# Shaping a minibinder against a heme NO-binding domain

The target was a heme NO-binding domain-containing protein from Bacteroidia: MKGIVFTEFIEYVEDKHGFDVTQNMIDGSGLSNEGVFTSVGTYDASEFVSMVTKLSELTNNNISSILNDYGKYLFKIFSKLYPHFFPSNITIFDFISKIDSYIHVEVKKLYPDAELPKMTTLEKNENMMIMKYSSARKFSDFAHGLLLGAVDFFNENIEIQSELISNDGSEVKFTLIKKG

The starting binder had 66 residues: MDPYLKRFIDALKKNGFSDEEIDKLLKKAGIDENSEFSEEELEIKDDDPDYFKVRLRGILVPQRKR

Structure prediction before any mutation:
Amino acid sequence: MKGIVFTEFIEYVEDKHGFDVTQNMIDGSGLSNEGVFTSVGTYDASEFVSMVTKLSELTNNNISSILNDYGKYLFKIFSKLYPHFFPSNITIFDFISKIDSYIHVEVKKLYPDAELPKMTTLEKNENMMIMKYSSARKFSDFAHGLLLGAVDFFNENIEIQSELISNDGSEVKFTLIKKG
Amino acid sequence: MDPYLKRFIDALKKNGFSDEEIDKLLKKAGIDENSEFSEEELEIKDDDPDYFKVRLRGILVPQRKR
């Protein structure tokens, strides 16, 4: 897992909960580096899961809610870091439909060893989109949060529904419906 | 030396990081003597009695104060 996920998660926790909760999370997570990350580094995904689990205990928030809210936060960071992925005339459904075909390709140029989820468009029209999320990491709540962040960034009124289509959580169907 | 890199290093030294620890951290992050930074890439939070945080671009160091 790329270090930017870790550095921005620590900043997210500080912004949301303050220094005390952040440091208690780091101290209680058994991290190999005591919370010192570089965004270009590669770290075990189990260390991210440990921090999320500890934050859940410290704040009495469930893991799904934390991952979802963090996904929204992280999308804002990506939108600022990579503004050229967002040409002025792109629609949200066109953006999402092209994640694998051009956004992931550009991310791989910057981070050649990145492990990226597979995003497959199953159906798309003017008012709705159905897509399949596939990832060995099984972070569908985090992916849902990223989609909510996209909805906020595009200033859309969209309801997102999720449906688990694999037993192990590696495949999830997202249905995005324009309201209005 | 870039002035924002110097401020980052000075903040780490003030908070007990050795020269060796700092060199390893900078090397791991791909930062060398030719690296240049902007004001927006540096953040130092040192006003809390119990906590210290410094950030430079892709390096984040959160730590309890002694």

The target site combined an acidic helical face (Glu8, Glu11, Glu14), a largely hydrophobic patch (Ile10, Phe19, Ile26) bordered by Asp20, Gln23 and Asp27, and a strand from Val36 to Thr38. All structures and binding outcomes here were computational predictions, never laboratory measurements.

## The binder's sheet and its neighbours

The first candidate combined Tyr51Met and Leu60Lys. Binder Tyr51, in strand 2, lay against target Phe19, Asp20 and Gln23, hydrogen bonding to Asp20. Leu60, in strand 3, touched target Thr7, Ile10 and Glu11 and paired backbones with Phe37. Computed binding went down sharply, leaving no reliable pose. Losing the aromatic ring or burying a charge could each have been responsible.

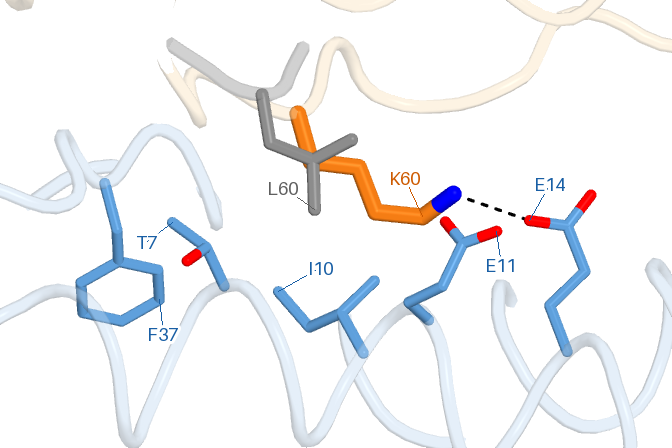
Leu60Lys near target Thr7, Ile10, Glu11 and Phe37, with the old side chain gray, the new orange and the target blue. Throughout, dashed lines are the polar contacts of just the one model drawn; only those that persist from model to model count as bonds in the text.

Asp48Val altered a binder loop residue resting on target Phe19. Predicted affinity decreased, and the placement became uncertain. Valine might seem a natural partner for phenylalanine, but aspartate may have supported the loop's shape.

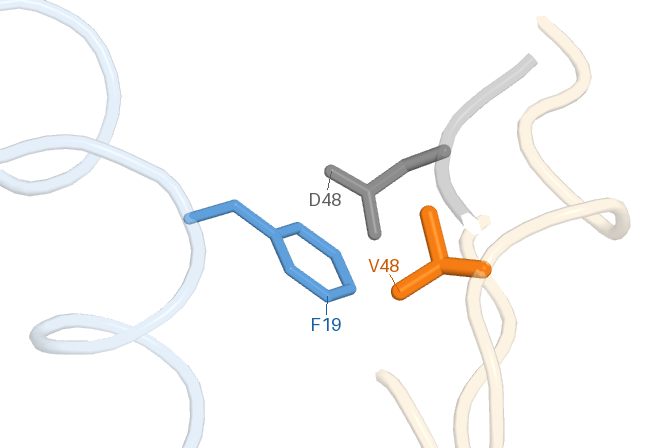
Asp48Val beside target Phe19.

Next came Ala29Leu and Gly58Gln. Binder Ala29, in helix 2, touched target Thr38, while the loop residue Gly58 hydrogen bonded backbone to backbone with target Ser39. The pair was predicted to be very damaging. No convincing complex emerged; either larger side chain might have crowded the target.

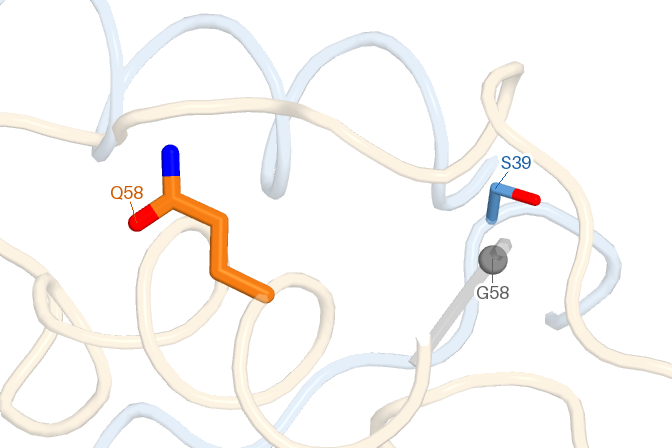
Gly58Gln near target Ser39, overlaid on the earlier pose.

Leu60Phe enlarged the binder residue against target Ile10, while Arg64Glu, also in strand 3, replaced one that touched target Gln23, hydrogen bonded to Asn24 and formed a salt bridge with Asp27. Computed binding went down, with no dependable pose. Crowding or repulsion from Asp27 were both plausible causes.

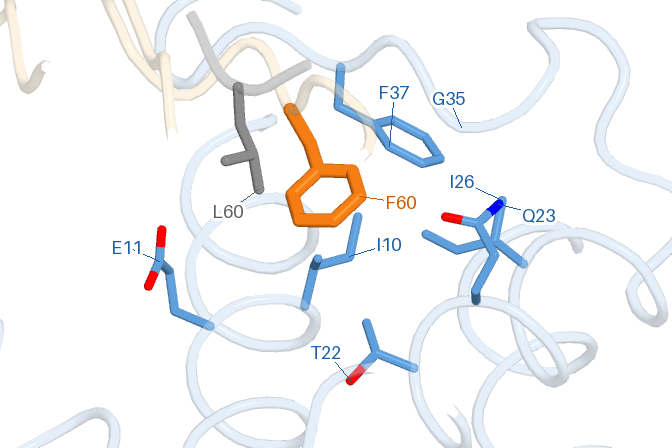
Leu60Phe among target Ile10, Glu11, Ile26 and Phe37.

Gln63Arg changed a strand 3 residue that only grazed target Gln23. Predicted affinity increased, and this became the best design so far. Arginine made similarly scant contact, so the contacts did not explain the gain, though positive charge may have suited the acidic surroundings.

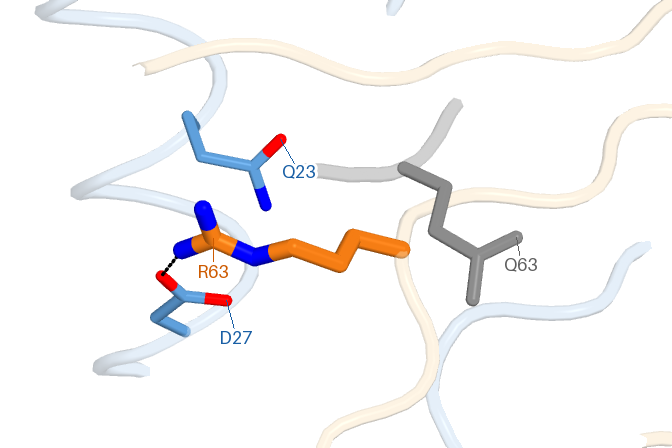
Gln63Arg near target Gln23 and Asp27.

With Arg63 carried forward, Lys45Asp was paired with Phe52Ile. Binder Lys45, in strand 1, formed a salt bridge with target Glu14 and leaned on Phe19; Phe52, in strand 2, hydrogen bonded through its backbone to target Gln23. Predicted affinity decreased steeply, and no pose could be trusted. Aspartate probably repelled Glu14, although isoleucine may also have disturbed the sheet.

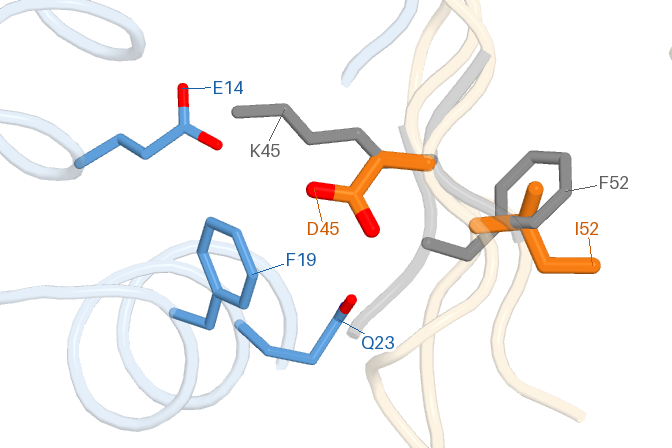
Lys45Asp and Phe52Ile near target Glu14, Phe19 and Gln23, overlaid on the earlier pose.

## Along the target's strand

Another candidate carried Leu25Ser and Arg63Lys. Binder Leu25, in helix 2, sat against target Val36, and Arg63 brushed target Gln23. Computed binding went far down, without a credible complex. Since lysine kept the charge, the lost hydrophobic side chain was the likelier cause, but neither substitution was tested alone.

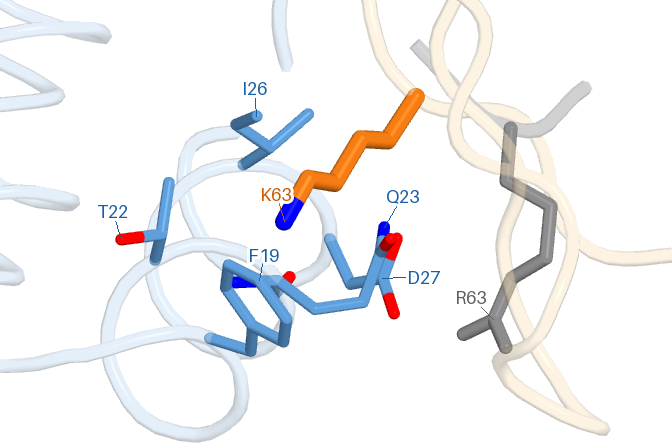
Arg63Lys near target Gln23, Ile26 and Asp27, overlaid on the earlier pose.

Ile59His replaced a strand 3 residue nestled against target Thr38. This was predicted to be highly damaging and left the docking uncertain. A flat, polar ring probably substituted poorly for a branched hydrophobic side chain that favors strands.

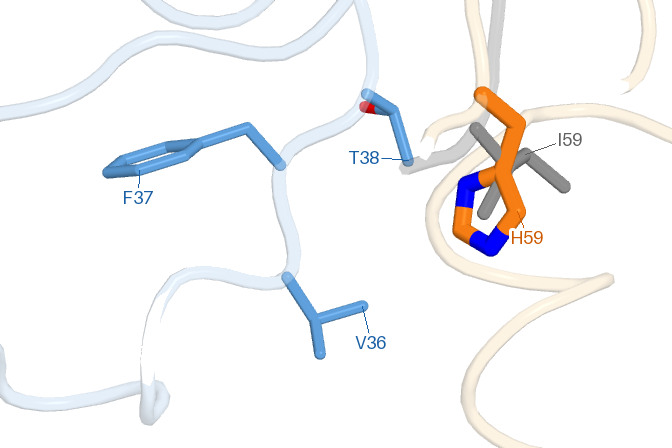
Ile59His beside target Val36, Phe37 and Thr38.

## Facing the acidic helix

Lys45Gln neutralized the binder's salt-bridge partner for target Glu14. Predicted affinity decreased greatly, with no reliable pose. Glutamine is long and polar too, so the missing positive charge was the probable cause.

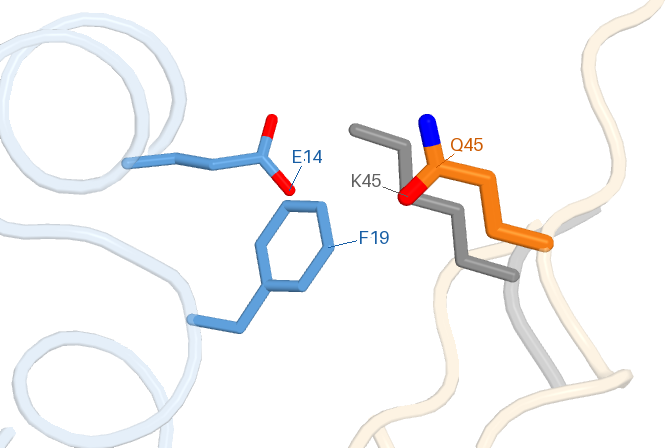
Lys45Gln near target Glu14 and Phe19.

Lys45His then accompanied Arg55Asn. Besides Lys45's link to target Glu14, this involved binder Arg55, in strand 2, which formed salt bridges with target Glu8 and Glu11. Computed binding went down heavily, and the binder had no convincing placement. Both replacements were shorter and largely neutral, presumably leaving the glutamates poorly compensated.

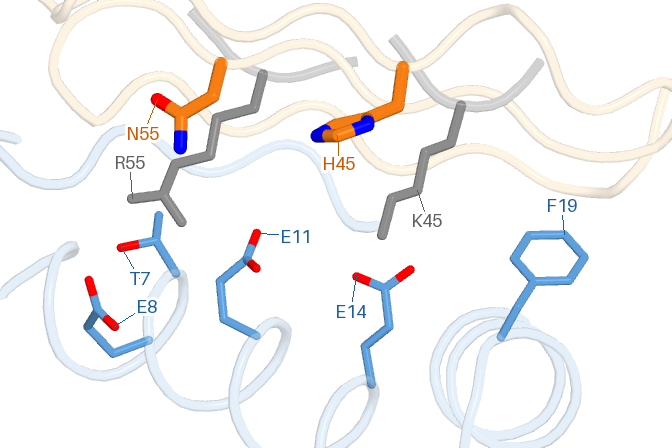
Arg55Asn and Lys45His facing target Glu8, Glu11, Glu14 and Phe19.

Arg55His changed only the binder residue bridging target Glu8 and Glu11. It was predicted to be damaging. Histidine held no lasting target contact, probably lacking the reach and charge. Elsewhere, binder Arg63 and Arg64 gained backbone hydrogen bonds to target Gln23, while Ala29 lost touch with target Thr38.

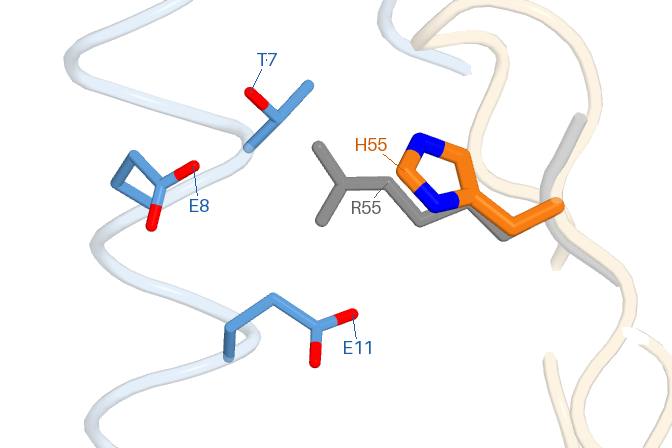
Arg55His near target Thr7, Glu8 and Glu11.

## Across the helical face and its edges

Asp50Gly and Lys65Leu both altered binder loops. Asp50 sat near the similarly charged target Asp20; Lys65 rested on target Asp27 and hydrogen bonded to its backbone. Predicted affinity decreased markedly, and no trustworthy pose remained. Added flexibility or the lost lysine may have outweighed any relief from repulsion.

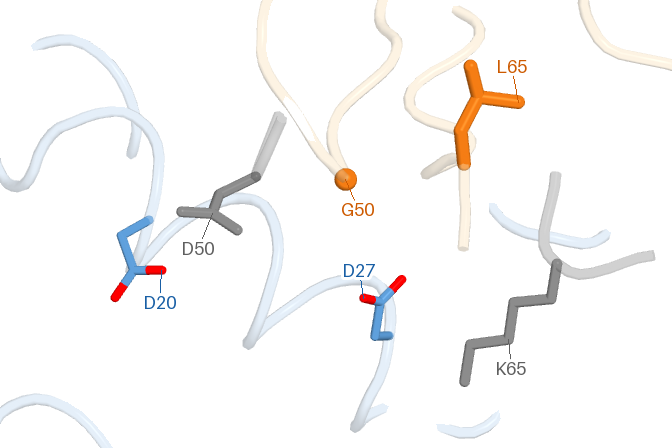
Lys65Leu and Asp50Gly near target Asp20 and Asp27, overlaid on the earlier pose.

Pro62Asp replaced a strand 3 residue touching target Ile26, Gly35 and Val36. Computed binding went down. Aspartate still touched Ile26, hydrogen bonded to Gln23 and paired backbones with Gly35, but brought negative charge near Glu14. Binder Arg63 gained contact with target Glu34, while Ala29 and Leu60 lost target Thr38 and Glu11, respectively. The new hydrogen bonds probably could not repay placing an acid in this hydrophobic patch.

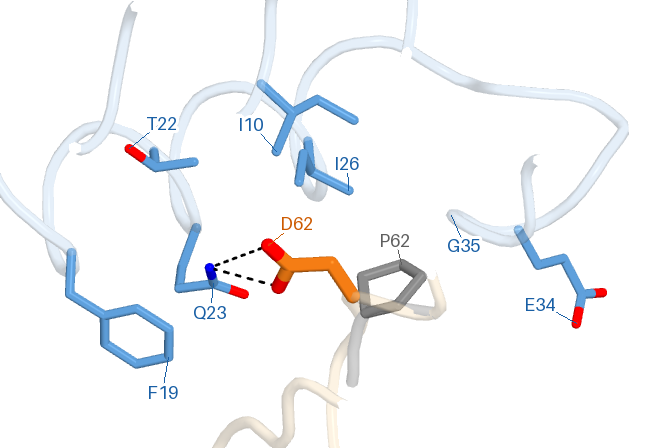
Pro62Asp among target Ile10, Phe19, Gln23, Ile26 and Gly35.

Arg55Glu reversed the binder charge facing target Glu8 and Glu11. The substitution was predicted to be severely damaging, with no dependable complex. Repulsion added to the lost salt bridges would explain why it fared worse than histidine.

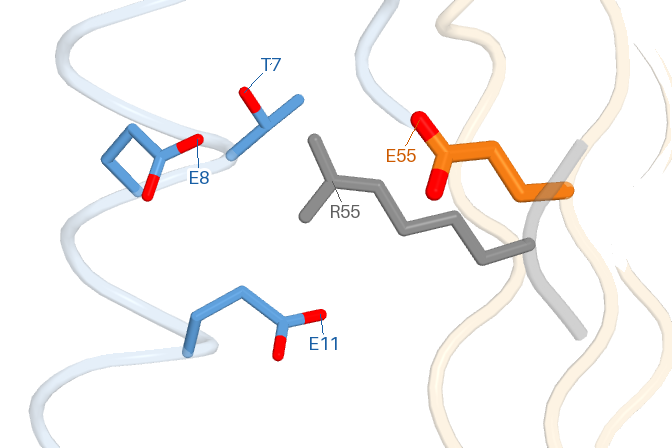
Arg55Glu facing target Thr7, Glu8 and Glu11.

Asp50Trp changed the binder residue near target Asp20, while Arg63Gln restored the original residue skimming target Gln23. Computed binding went down strongly, and the pose was unresolved. The reversion presumably surrendered the earlier gain, and bulky tryptophan may have distorted the loop.

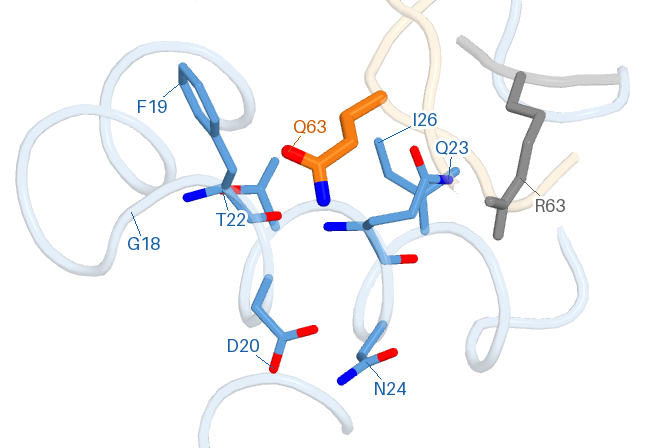
Arg63Gln near target Asp20, Gln23 and Asn24, overlaid on the earlier pose.

Val61Phe enlarged a strand 3 residue lying against target Val36. Predicted affinity decreased sharply, and no credible pose was found. The ring may have been too big for the space between the strands.

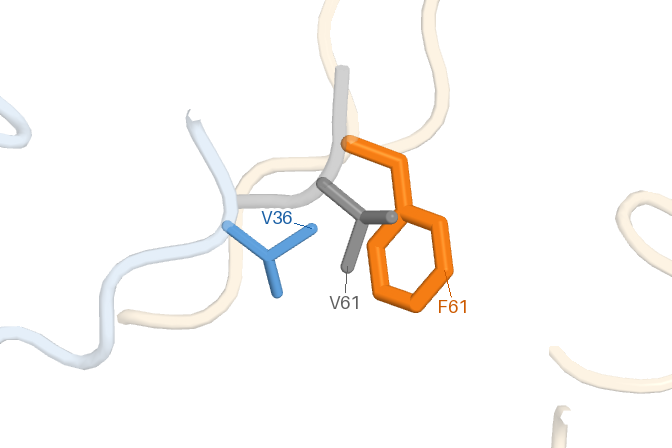
Val61Phe beside target Val36.

Lys28Glu came together with Pro62Phe. Binder Lys28, in helix 2, only brushed target Thr38, Val40, Gly41 and Tyr43, while Pro62 touched target Ile26, Gly35 and Val36. The pair was predicted to be highly advantageous and became the best design so far. Glu28 settled against target Thr38, and Phe62 spread across target Ile10, Phe19, Thr22, Gln23 and Ile26, pairing backbones with Gly35. Binder Ala29 and Leu60 again lost their Thr38 and Glu11 contacts, and Asp48 neared target Asp20. Filling the hydrophobic patch while supplying the backbone NH that proline lacks was a plausible explanation, but Glu28's share could not be separated.

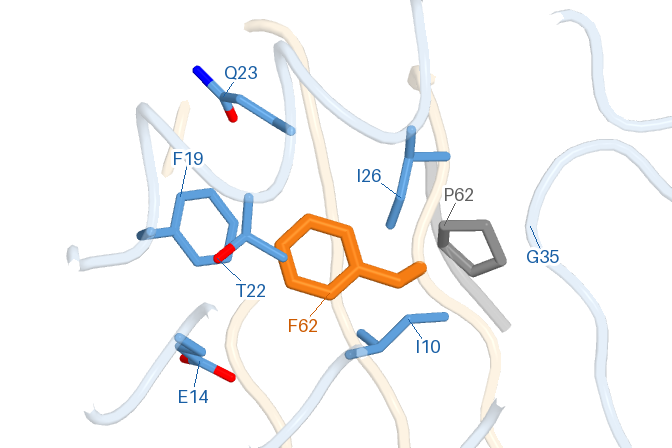
Pro62Phe among target Ile10, Phe19, Thr22, Gln23, Ile26 and Gly35.

## What the target asked of a binder

The best design overall carried Lys28Glu, Pro62Phe and Gln63Arg, with a confidently modelled interface and far higher predicted affinity than the start: MDPYLKRFIDALKKNGFSDEEIDKLLKEAGIDENSEFSEEELEIKDDDPDYFKVRLRGILVFRRKR

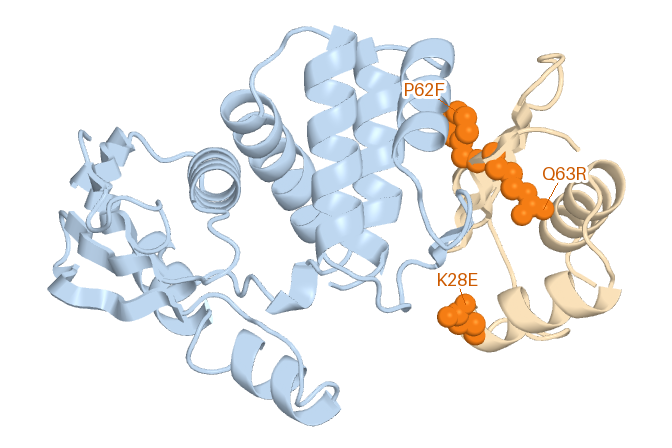
The final complex, with the target pale blue, the binder pale orange and the changed side chains as orange spheres.

The predictions favored long, positive side chains opposite the target's acids: binder Lys45 against Glu14, and Arg55 against Glu8 and Glu11. Lys53 also bridged target Glu11 and Glu14 but was never varied. Arg64 paired with target Asp27, and arginine was preferred to glutamine at 63.

They also favored backbone pairing from binder positions 58, 60 and 62 to target Ser39, Phe37 and Gly35, with aliphatic residues at 25, 59, 60 and 61. Aromatic Phe62 and Tyr51 covered the patch around target Phe19, although the evidence for both, and for Leu25, Glu28, Leu60 and Arg64, came from paired substitutions.

By these predictions, the changes to avoid were neutralizing or reversing the charge at binder 45 or 55, an acid at 62, histidine at 59, a bulky ring at 61 and valine in place of Asp48.